The target is the winged helix-turn-helix domain-containing protein from Eubacteriales.

Target sequence: MEIFLDERVVRKNGENIDLACKEFELLKLLVSNKGLALTREIILERVWGFDYLGETRTVDMHIQKIRKKLDLFNEIKTIYKIGYRLEID

Starting binder, the first running best: ELEYEILFKQLSEEERAMFESFDKRFARAAADDDLKKMKRIIKAIRKLEKSDDVSADVKIAFQWMIEDITEQFEAYKAELEAEAAADAQ

Co-folded model of the target and the binder:
């Protein structure tokens, strides 16, 4: 999986993968913090802003879409009661 | 080291595999917006969590999972209901 931050493009197996704006920002946050568990609250603040008043479970919905689009079910770990962690070798 | 990871290491290989199987199955169902499958998975985990055949550590791990995924399911359901109500106006 290749991430092109300036171009806001993700490529996997030679194919460009189209991510929504918040999906890309969430992925970027996970990659920048690989190996660290991020709480849903921190993810919400960093991707949606600390003045966001919408549904906090939107983080989970975006994670599931990223997992499916990039086939990262094994790499994006759910840390139950806490949040999410990206595990890449 | 997170409390979650400490508990997870205390599980047997078979117990960890069972937990990870449910985690991945729920993540895939959620990624597909499959509310019926999400609900079916929650029911299966609850049945196992109440079983006399699982260890105390497995019960704790499933309780953490059930709490989190139930909230995810309810948020997905509520969002679909809110969208339907908005469209009807």
């Amino acid at each position: 999986m290749e991430i092109f931050l300036d171009e806001r493009v993700v490529r996997k197996n030679g194919e460009n993968i189209d991510l929504a704006c918040k999906e890309f920002e969430l992925l970027k946050l996970l990659v920048s913090n690989k190996g660290l568990a991020l709480t849903r609250e921190i993810i919400l603040e960093r991707v949606w802003g600390f003045d966001y008043l919408g549904e906090t479970r939107t983080v989970d919905m975006h994670i599931q879409k990223i997992r499916k689009k990039l086939d990262l079910f094994n790499e994006i770990k759910t840390i139950y009661k806490i949040g999410y962690r990206l595990e890449i070798d | 080291e997170l409390e979650y990871e400490i508990l997870f290491k205390q599980l047997s290989e078979e117990e960890r595999a069972m937990f990870e199987s449910f985690d991945k199955r729920f993540a895939r169902a959620a990624a597909d917006d499959d509310l019926k499958k999400m609900k079916r998975i929650i029911k299966a985990i609850r049945k196992l969590e109440k079983s006399d055949d699982v260890s105390a550590d497995v019960k704790i791990a499933f309780q953490w999972m059930i709490e989190d995924i139930t909230e995810q399911f309810e948020a997905y359901k509520a969002e679909l209901e809110a969208e339907a109500a908005a469209d009807a106006q």

The structures described here, and every effect on binding, are computed by a structure prediction model; none has been measured in a laboratory.

### Variant 1: A27N, W64M, Q72L

This variant combines A27N on the binder's helix 2 with W64M and Q72L on its helix 4. Predicted binding is improved, and the variant becomes the running best. Ala27 only packs against the target's Arg67 and Phe73; Asn27 hydrogen-bonds to Gln64 and Arg67 while still packing on Phe73. Met64 keeps the contact that Trp64 makes with Lys81. Leu72 stays against Asp60 but gives up the hydrogen bond from Gln72 to Gln64 and the packing on Arg57. A plausible reason for the gain is that a small polar side chain at position 27 suits the polar groups facing it, though the three swaps are not separated.

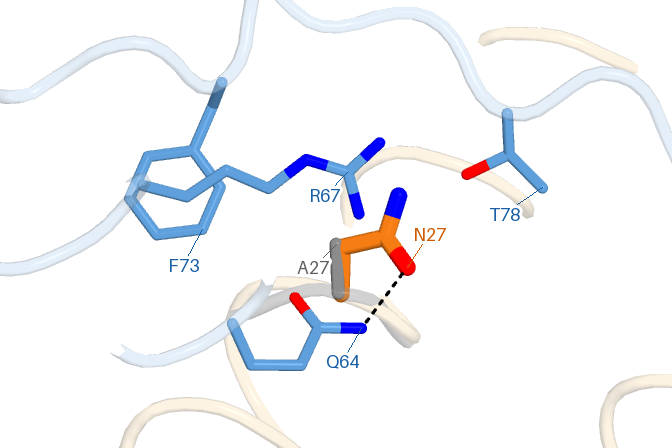
Close-up of A27N beside target residues Gln64, Arg67, Phe73 and Thr78, with the old side chain in gray, the new one in orange and the target in blue. Each close-up shows one of several predicted models, with close polar atoms joined by dashes; the text goes by what most predictions agree on, which may be fewer bonds.

### Variant 2: E1L, A31N, M64T

The swaps are E1L in the loop at the start of the chain, A31N on helix 2 and M64T on helix 4. The result is a large predicted loss, and the running best stands. Before the change, Glu1 makes only marginal contact with Ile82, Ala31 nestles against Gln64, Lys68 and Phe73, and Met64 packs on Lys81. Afterwards the model finds no placement it can trust, so no new contacts can be read. One possible contributor is A31N, which puts a larger, polar side chain where a small one fits closely, but the other two swaps cannot be excluded.

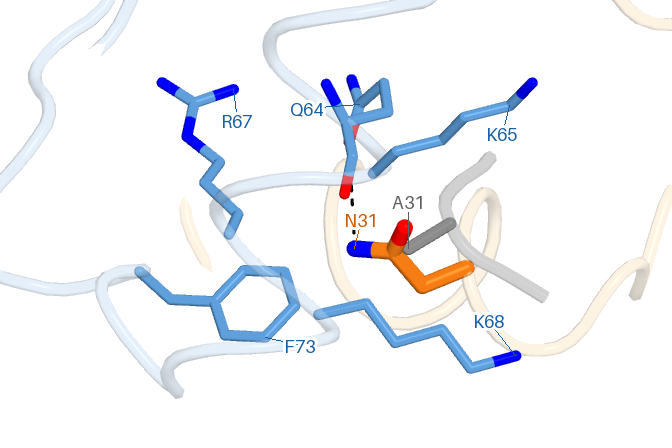
Close-up of A31N with target residues Gln64, Lys65, Arg67, Lys68 and Phe73.

### Variant 3: E5Q, F19Q, K24I

Here E5Q changes helix 1, while F19Q and K24I change helix 2. The variant underperforms the running best in silico by a wide margin and is not carried forward. Glu5 forms a salt bridge with the target's Arg85; Gln5, which has no charge, loses it and only grazes Ala37 and Ile79. Phe19 packs on Tyr80, whereas Gln19 scarcely meets it. Lys24 gives up its hydrogen bond to Asn74, and Ile24 packs on Phe73 instead. Elsewhere, Asp32 loses its salt bridge with Lys68. The loss probably reflects missing charge pairing and aromatic packing together, in shares that cannot be assigned.

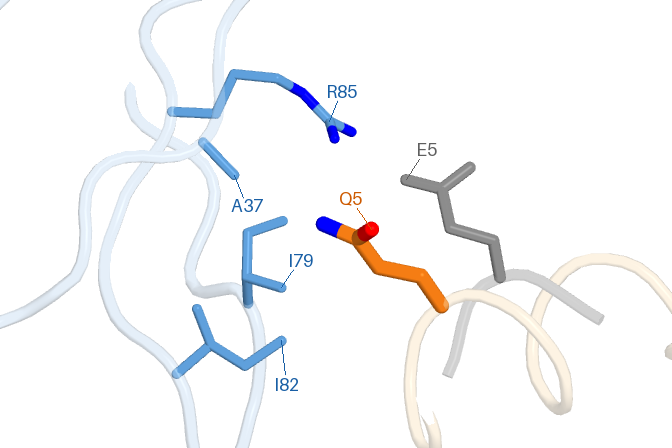
Close-up of E5Q with target residues Ala37, Ile79, Ile82 and Arg85.

### Variant 4: I69F, Y76F

Both swaps, I69F and Y76F, lie on helix 4. Predicted binding is reduced, so the running best is kept. Phe69 still packs on the target's Tyr80, as Ile69 does. Phe76 still packs on Met61 and adds contact with Gln64, but it lacks the hydroxyl group of Tyr76. Nothing in the listed contacts accounts for the loss: every original partner is retained and one is added. More contact, evidently, does not guarantee a better prediction.

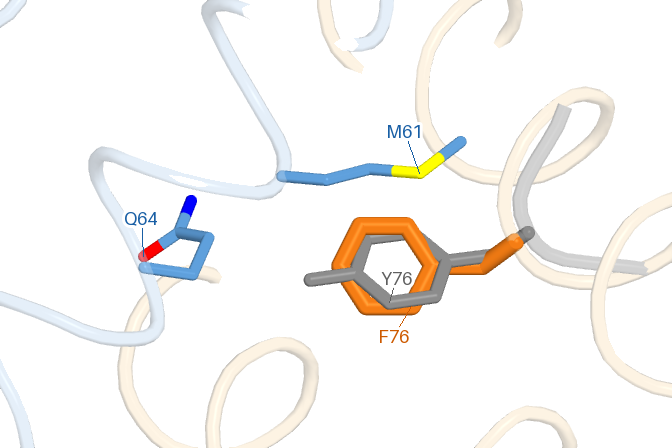
Close-up of Y76F with target residues Met61 and Gln64.

### Variant 5: R40A, V58A, E79Q

The variant carries R40A on the binder's helix 3, and V58A and E79Q on helix 4. It outperforms the running best in silico and replaces it. The binder's Arg40 and Val58 have no steady contact with the target, and neither do the alanines that follow them. Glu79 packs on the target's Met61, while Gln79 touches it only lightly. The contacts therefore do not explain the gain. Removing a negative charge beside a nonpolar methionine may help, but effects within the binder itself are equally possible.

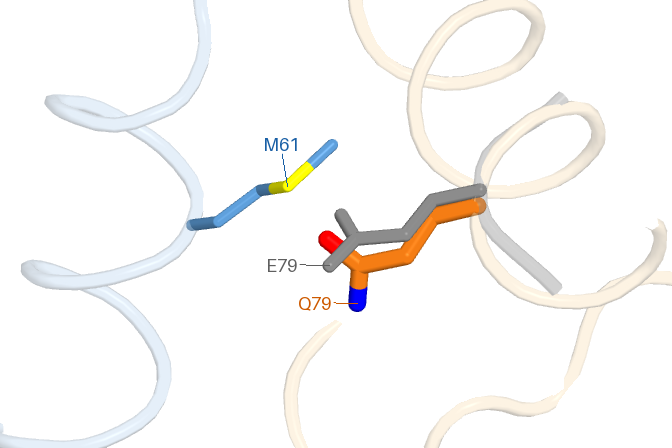
Close-up of E79Q with target residue Met61.

### Variant 6: L2P, D68F

L2P falls in the loop before helix 1, and D68F on helix 4. The pair is predicted to destabilize the complex, and the running best remains in place. Leu2 packs on Ile82, a contact that Pro2 does not keep. Asp68 forms salt bridges with the target's Arg40 and Arg57, hydrogen-bonds to the backbone of Lys81, and packs on Tyr80 and Lys81. Phe68 packs on Arg40, Asp60, Thr78 and Tyr80 but cannot pair with the arginines. The lost charge pairing is a likely part of the decline, although L2P may contribute too.

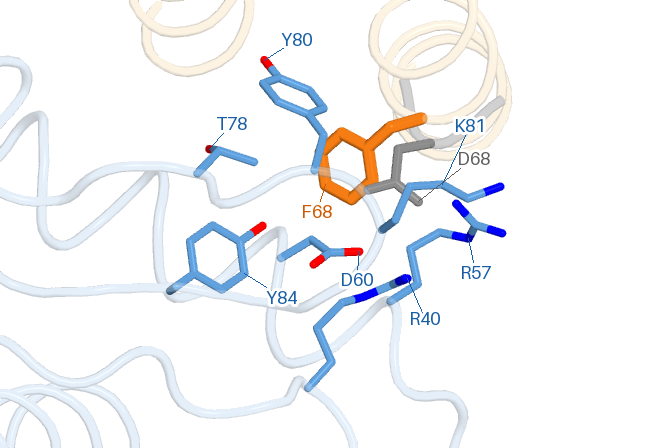
Close-up of D68F with target residues Arg40, Arg57, Asp60, Thr78, Tyr80, Lys81 and Tyr84.

### Variant 7: E5L, K24L, M65K

This variant places E5L on helix 1, K24L on helix 2 and M65K on helix 4. A large predicted loss follows, and the variant is dropped. Leu5 has no steady target contact in place of the salt bridge between Glu5 and Arg85. Leu24 packs on Phe73 but lacks the hydrogen bond of Lys24 to Asn74. Met65 packs on Tyr80; Lys65 hardly reaches it. Around the same tyrosine, Asp23 loses both its hydrogen bond and its packing, while Met64 gains contact. The likeliest reading is that greasy side chains do not replace the lost polar pairings, and that a charged lysine is a poor substitute for methionine against Tyr80.

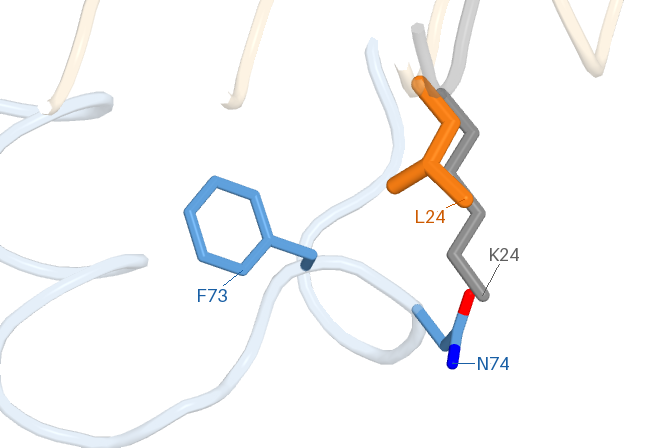
Close-up of K24L with target residues Phe73 and Asn74.

### Variant 8: E71K, L72V

E71K and L72V are neighbors on helix 4. Predicted binding is reduced, and the running best is unchanged. Glu71 packs on the target's Arg57 and forms a salt bridge with it. Lys71 still packs there, but now sets one positive charge close to another. Val72 keeps Leu72's contact with Asp60, while Asp68 nearby loses its packing on Lys81. Repulsion between Lys71 and Arg57 is the most direct explanation, with the smaller side chain of Val72 a possible lesser factor.

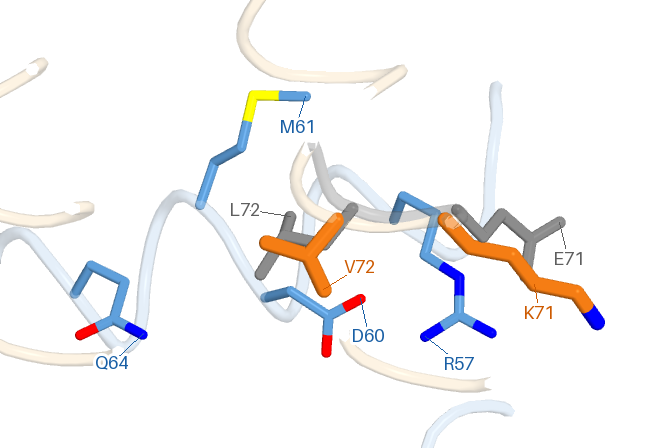
Close-up of L72V and E71K with target residues Arg57, Asp60, Met61 and Gln64.

### Variant 9: Y4E, D23Y, M65I

The three swaps are Y4E on helix 1, D23Y on helix 2 and M65I on helix 4. The variant falls far below the running best in silico and is set aside. All three original residues meet Tyr80: Tyr4 packs on it and on Ile79, Asp23 hydrogen-bonds to it and packs on it, and Met65 packs on it. With the swaps in place, the predicted position of the binder is too uncertain to read new contacts. Altering three neighbors of one aromatic residue at once may undo the site around it, but no single swap can be blamed.

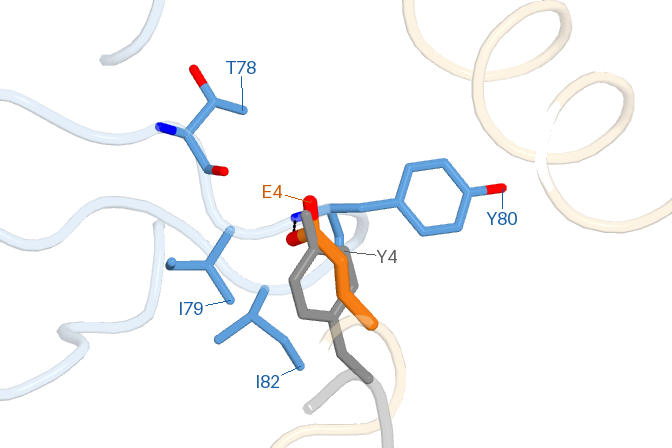
Close-up of Y4E with target residues Thr78, Ile79, Tyr80 and Ile82.

### Variant 10: Y4F, N27Q, E71D

Y4F sits on helix 1, N27Q on helix 2 and E71D on helix 4. Together they bring a large predicted loss, and the running best holds. Phe4 keeps its packing on Tyr80 but not on Ile79. Gln27 hydrogen-bonds to Gln64 and Arg67 as Asn27 does, adds Tyr80, and loses packing on Gln64 and Phe73. Asp71 retains the salt bridge with Arg57 without the packing of the longer Glu71. Thinner packing at all three positions may outweigh the added hydrogen bond.

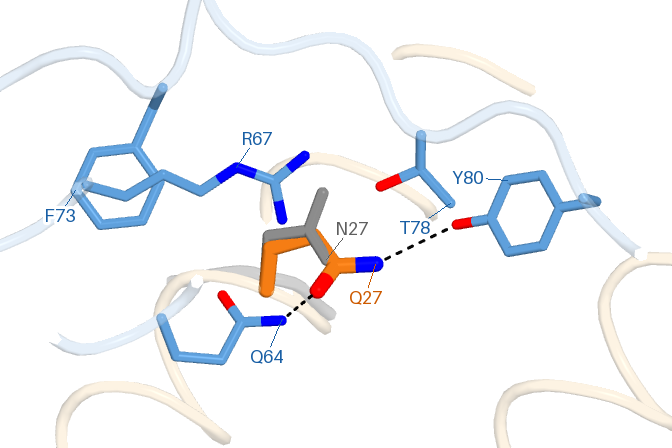
Close-up of N27Q with target residues Gln64, Arg67, Phe73, Thr78 and Tyr80.

### Variant 11: N27H, R28N, E71D

N27H and R28N are adjacent on helix 2, and E71D is on helix 4. The variant underperforms in silico and is not adopted. His27 hydrogen-bonds to Gln64, Arg67, Thr78 and Tyr80, more partners than Asn27 has, but no longer packs on Arg67 or Phe73. Asn28 still packs on Phe73, as Arg28 does. Asp71 again keeps its salt bridge with Arg57 and loses the packing. As in the previous variant, extra hydrogen bonds at position 27 do not appear to make up for reduced packing.

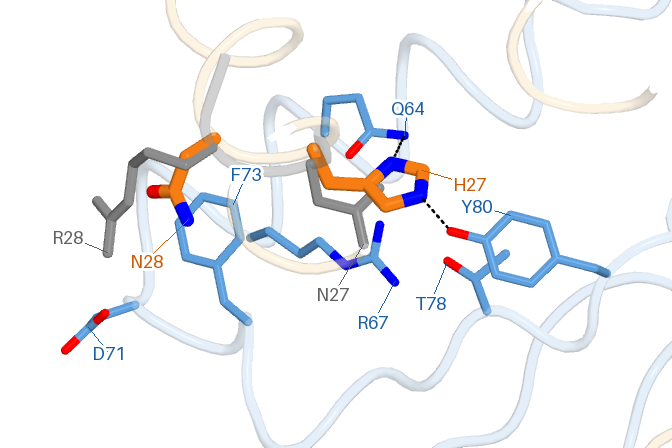
Close-up of N27H and R28N with target residues Gln64, Arg67, Asp71, Phe73, Thr78 and Tyr80.

### Variant 12: D32E, I69V, A75F

D32E is on helix 2; I69V and A75F are on helix 4. Predicted binding is essentially unchanged, so the running best is retained. Glu32 keeps the salt bridge of Asp32 with Lys68 and adds packing on it. Val69, smaller than Ile69, only brushes Tyr80. Phe75 reaches well beyond the Arg57 contact of Ala75, packing also on Glu55, Thr58 and Met61. Gains at positions 32 and 75 may offset the loss at 69, or all three effects may be small.

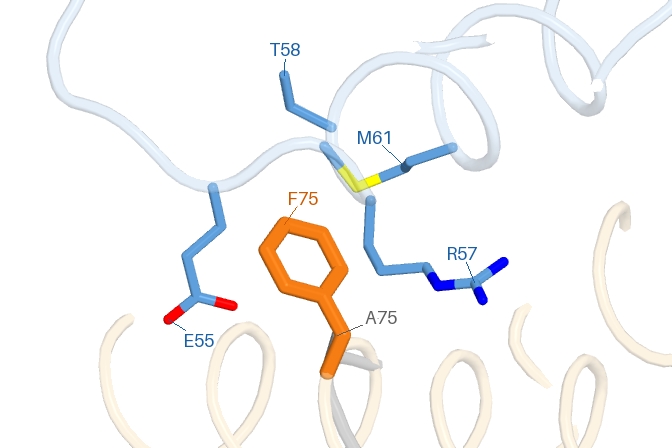
Close-up of A75F with target residues Glu55, Arg57, Thr58 and Met61.

### Variant 13: R28E, E67Q, Y76W

The swaps are R28E on helix 2, and E67Q and Y76W on helix 4. The complex is predicted to be destabilized, and the running best carries on. Glu28 packs on Phe73 just as Arg28 does. Glu67 forms a salt bridge with the target's Lys81, which the uncharged Gln67 barely meets. Trp76 keeps the contact with Met61 and adds Gln64. The missing salt bridge is the clearest loss among the contacts, though the other swaps may matter as well.

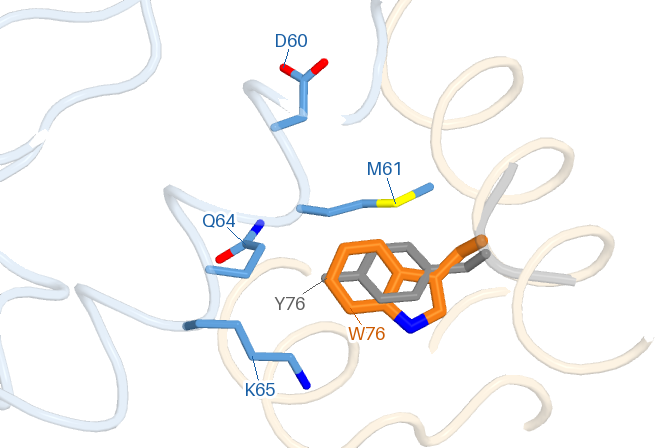
Close-up of Y76W with target residues Asp60, Met61, Gln64 and Lys65.

### Variant 14: N27S, M64Y, L72K

N27S changes helix 2, while M64Y and L72K change helix 4. The predicted loss is large, and the variant is discarded. Ser27 keeps the hydrogen bond to Arg67 and the packing on Arg67 and Phe73, but loses Gln64. Tyr64 packs on Lys81 as Met64 does. Lys72 still packs on Asp60 and gains a hydrogen bond to Tyr84. Meanwhile Asp68, itself unaltered, loses its salt bridge with Arg57 and its contacts with Lys81. That weakened charge pairing probably contributes, whichever swap causes it.

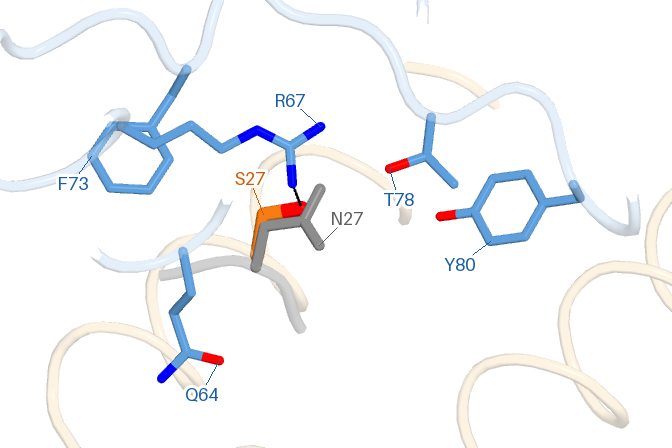
Close-up of N27S with target residues Gln64, Arg67, Phe73, Thr78 and Tyr80.

### Variant 15: D23P, D32E, D68Q

D23P and D32E are on helix 2, and D68Q is on helix 4. Predicted binding is greatly reduced, leaving the running best as it was. Asp23 hydrogen-bonds to Tyr80, Asp32 pairs with Lys68, and Asp68 pairs with Arg40 and Arg57. The model gives no dependable arrangement for the new complex, so their replacements cannot be compared contact by contact. Proline tends to disrupt helices and glutamine carries no charge, so D23P and D68Q are both plausible causes.

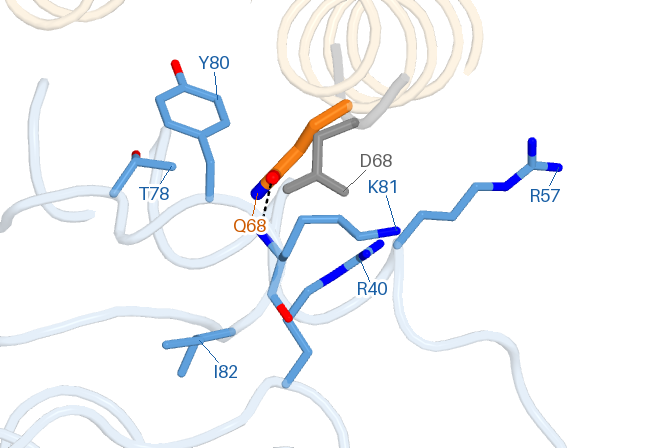
Close-up of D68Q with target residues Arg40, Arg57, Thr78, Tyr80, Lys81 and Ile82.

### Variant 16: E5D, D33N

E5D lies on helix 1 and D33N in the loop after helix 2. The pair is predicted to stabilize the complex, and this variant becomes the running best. Asp5, shorter than Glu5 but equally charged, keeps the salt bridge with Arg85. Neither Asp33 nor Asn33 has a steady target contact. Met64, already in place, gains packing on Tyr80. These contacts show that the swaps are compatible with the interface, but not which one brings the gain.

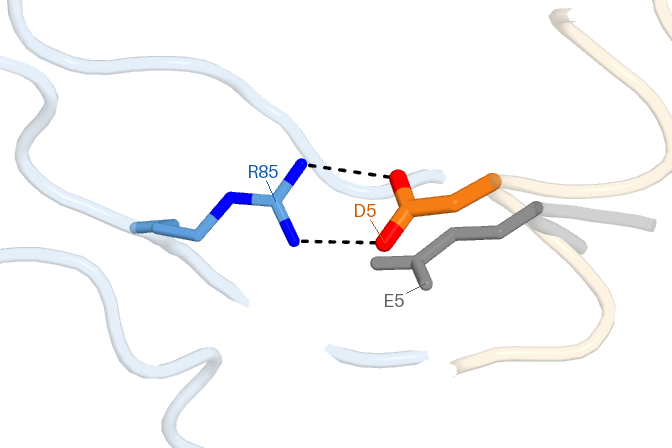
Close-up of E5D with target residue Arg85.

### The overall best

Variant 16 is the overall best, with a large predicted gain over the starting binder. It carries A27N, W64M, Q72L, R40A, V58A, E79Q, E5D and D33N.

Final binder: ELEYDILFKQLSEEERAMFESFDKRFNRAAADNDLKKMKAIIKAIRKLEKSDDVSADAKIAFQMMIEDITELFEAYKAQLEAEAAADAQ

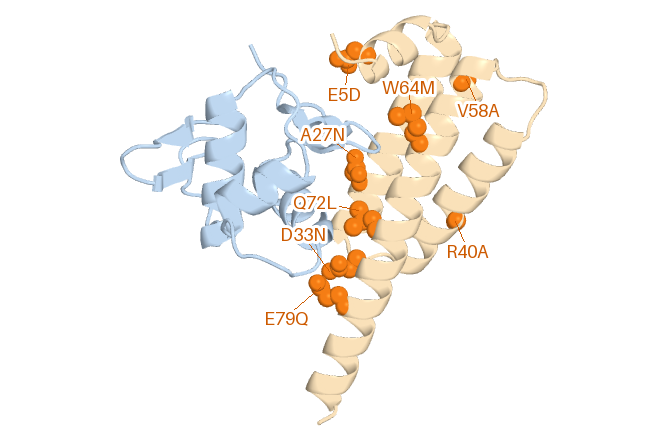
The whole final complex, with the target in pale blue, the binder in pale orange and the side chains that differ from the start as orange spheres.

### What this target wants from a binder

The predictions favor acidic side chains facing the target's basic residues. Asp or Glu at position 5 pairs with Arg85, Glu67 with Lys81, Asp68 with Arg40 and Arg57, and Glu71 with Arg57. Every variant that removes one of these charges does worse. Shortening Glu71 to Asp also appears only in losing variants, even though the salt bridge survives. At position 32, Asp and Glu both pair with Lys68, and the exchange is tolerated in one variant.

Around the target's Tyr80, the predictions favor Tyr4, Phe19, Met65 and Ile69 for packing, with Asp23 adding a hydrogen bond. Polar or charged replacements at 4, 19 and 65 accompany large losses. Position 69 seems to tolerate Val better than Phe, on limited evidence.

On helix 2, Asn27 combines hydrogen bonding with packing; Gln, His and Ser all occur in weaker variants. Lys24, bonded to Asn74, is favored over Ile or Leu, and small Ala31 over Asn. On helix 4, Met64 and Leu72 belong to the best design, and Tyr76 is favored over Phe or Trp despite their added contacts. Ala75 can become Phe without clear benefit.

What to avoid, then, is uncharged or positive side chains opposite the arginines, polar ones against Tyr80, and proline within helix 2. Since swaps are always tested together, these are leanings for each position rather than isolated effects. Changes away from the interface, at 33, 40 and 58, accompany predicted gains that the contacts do not explain.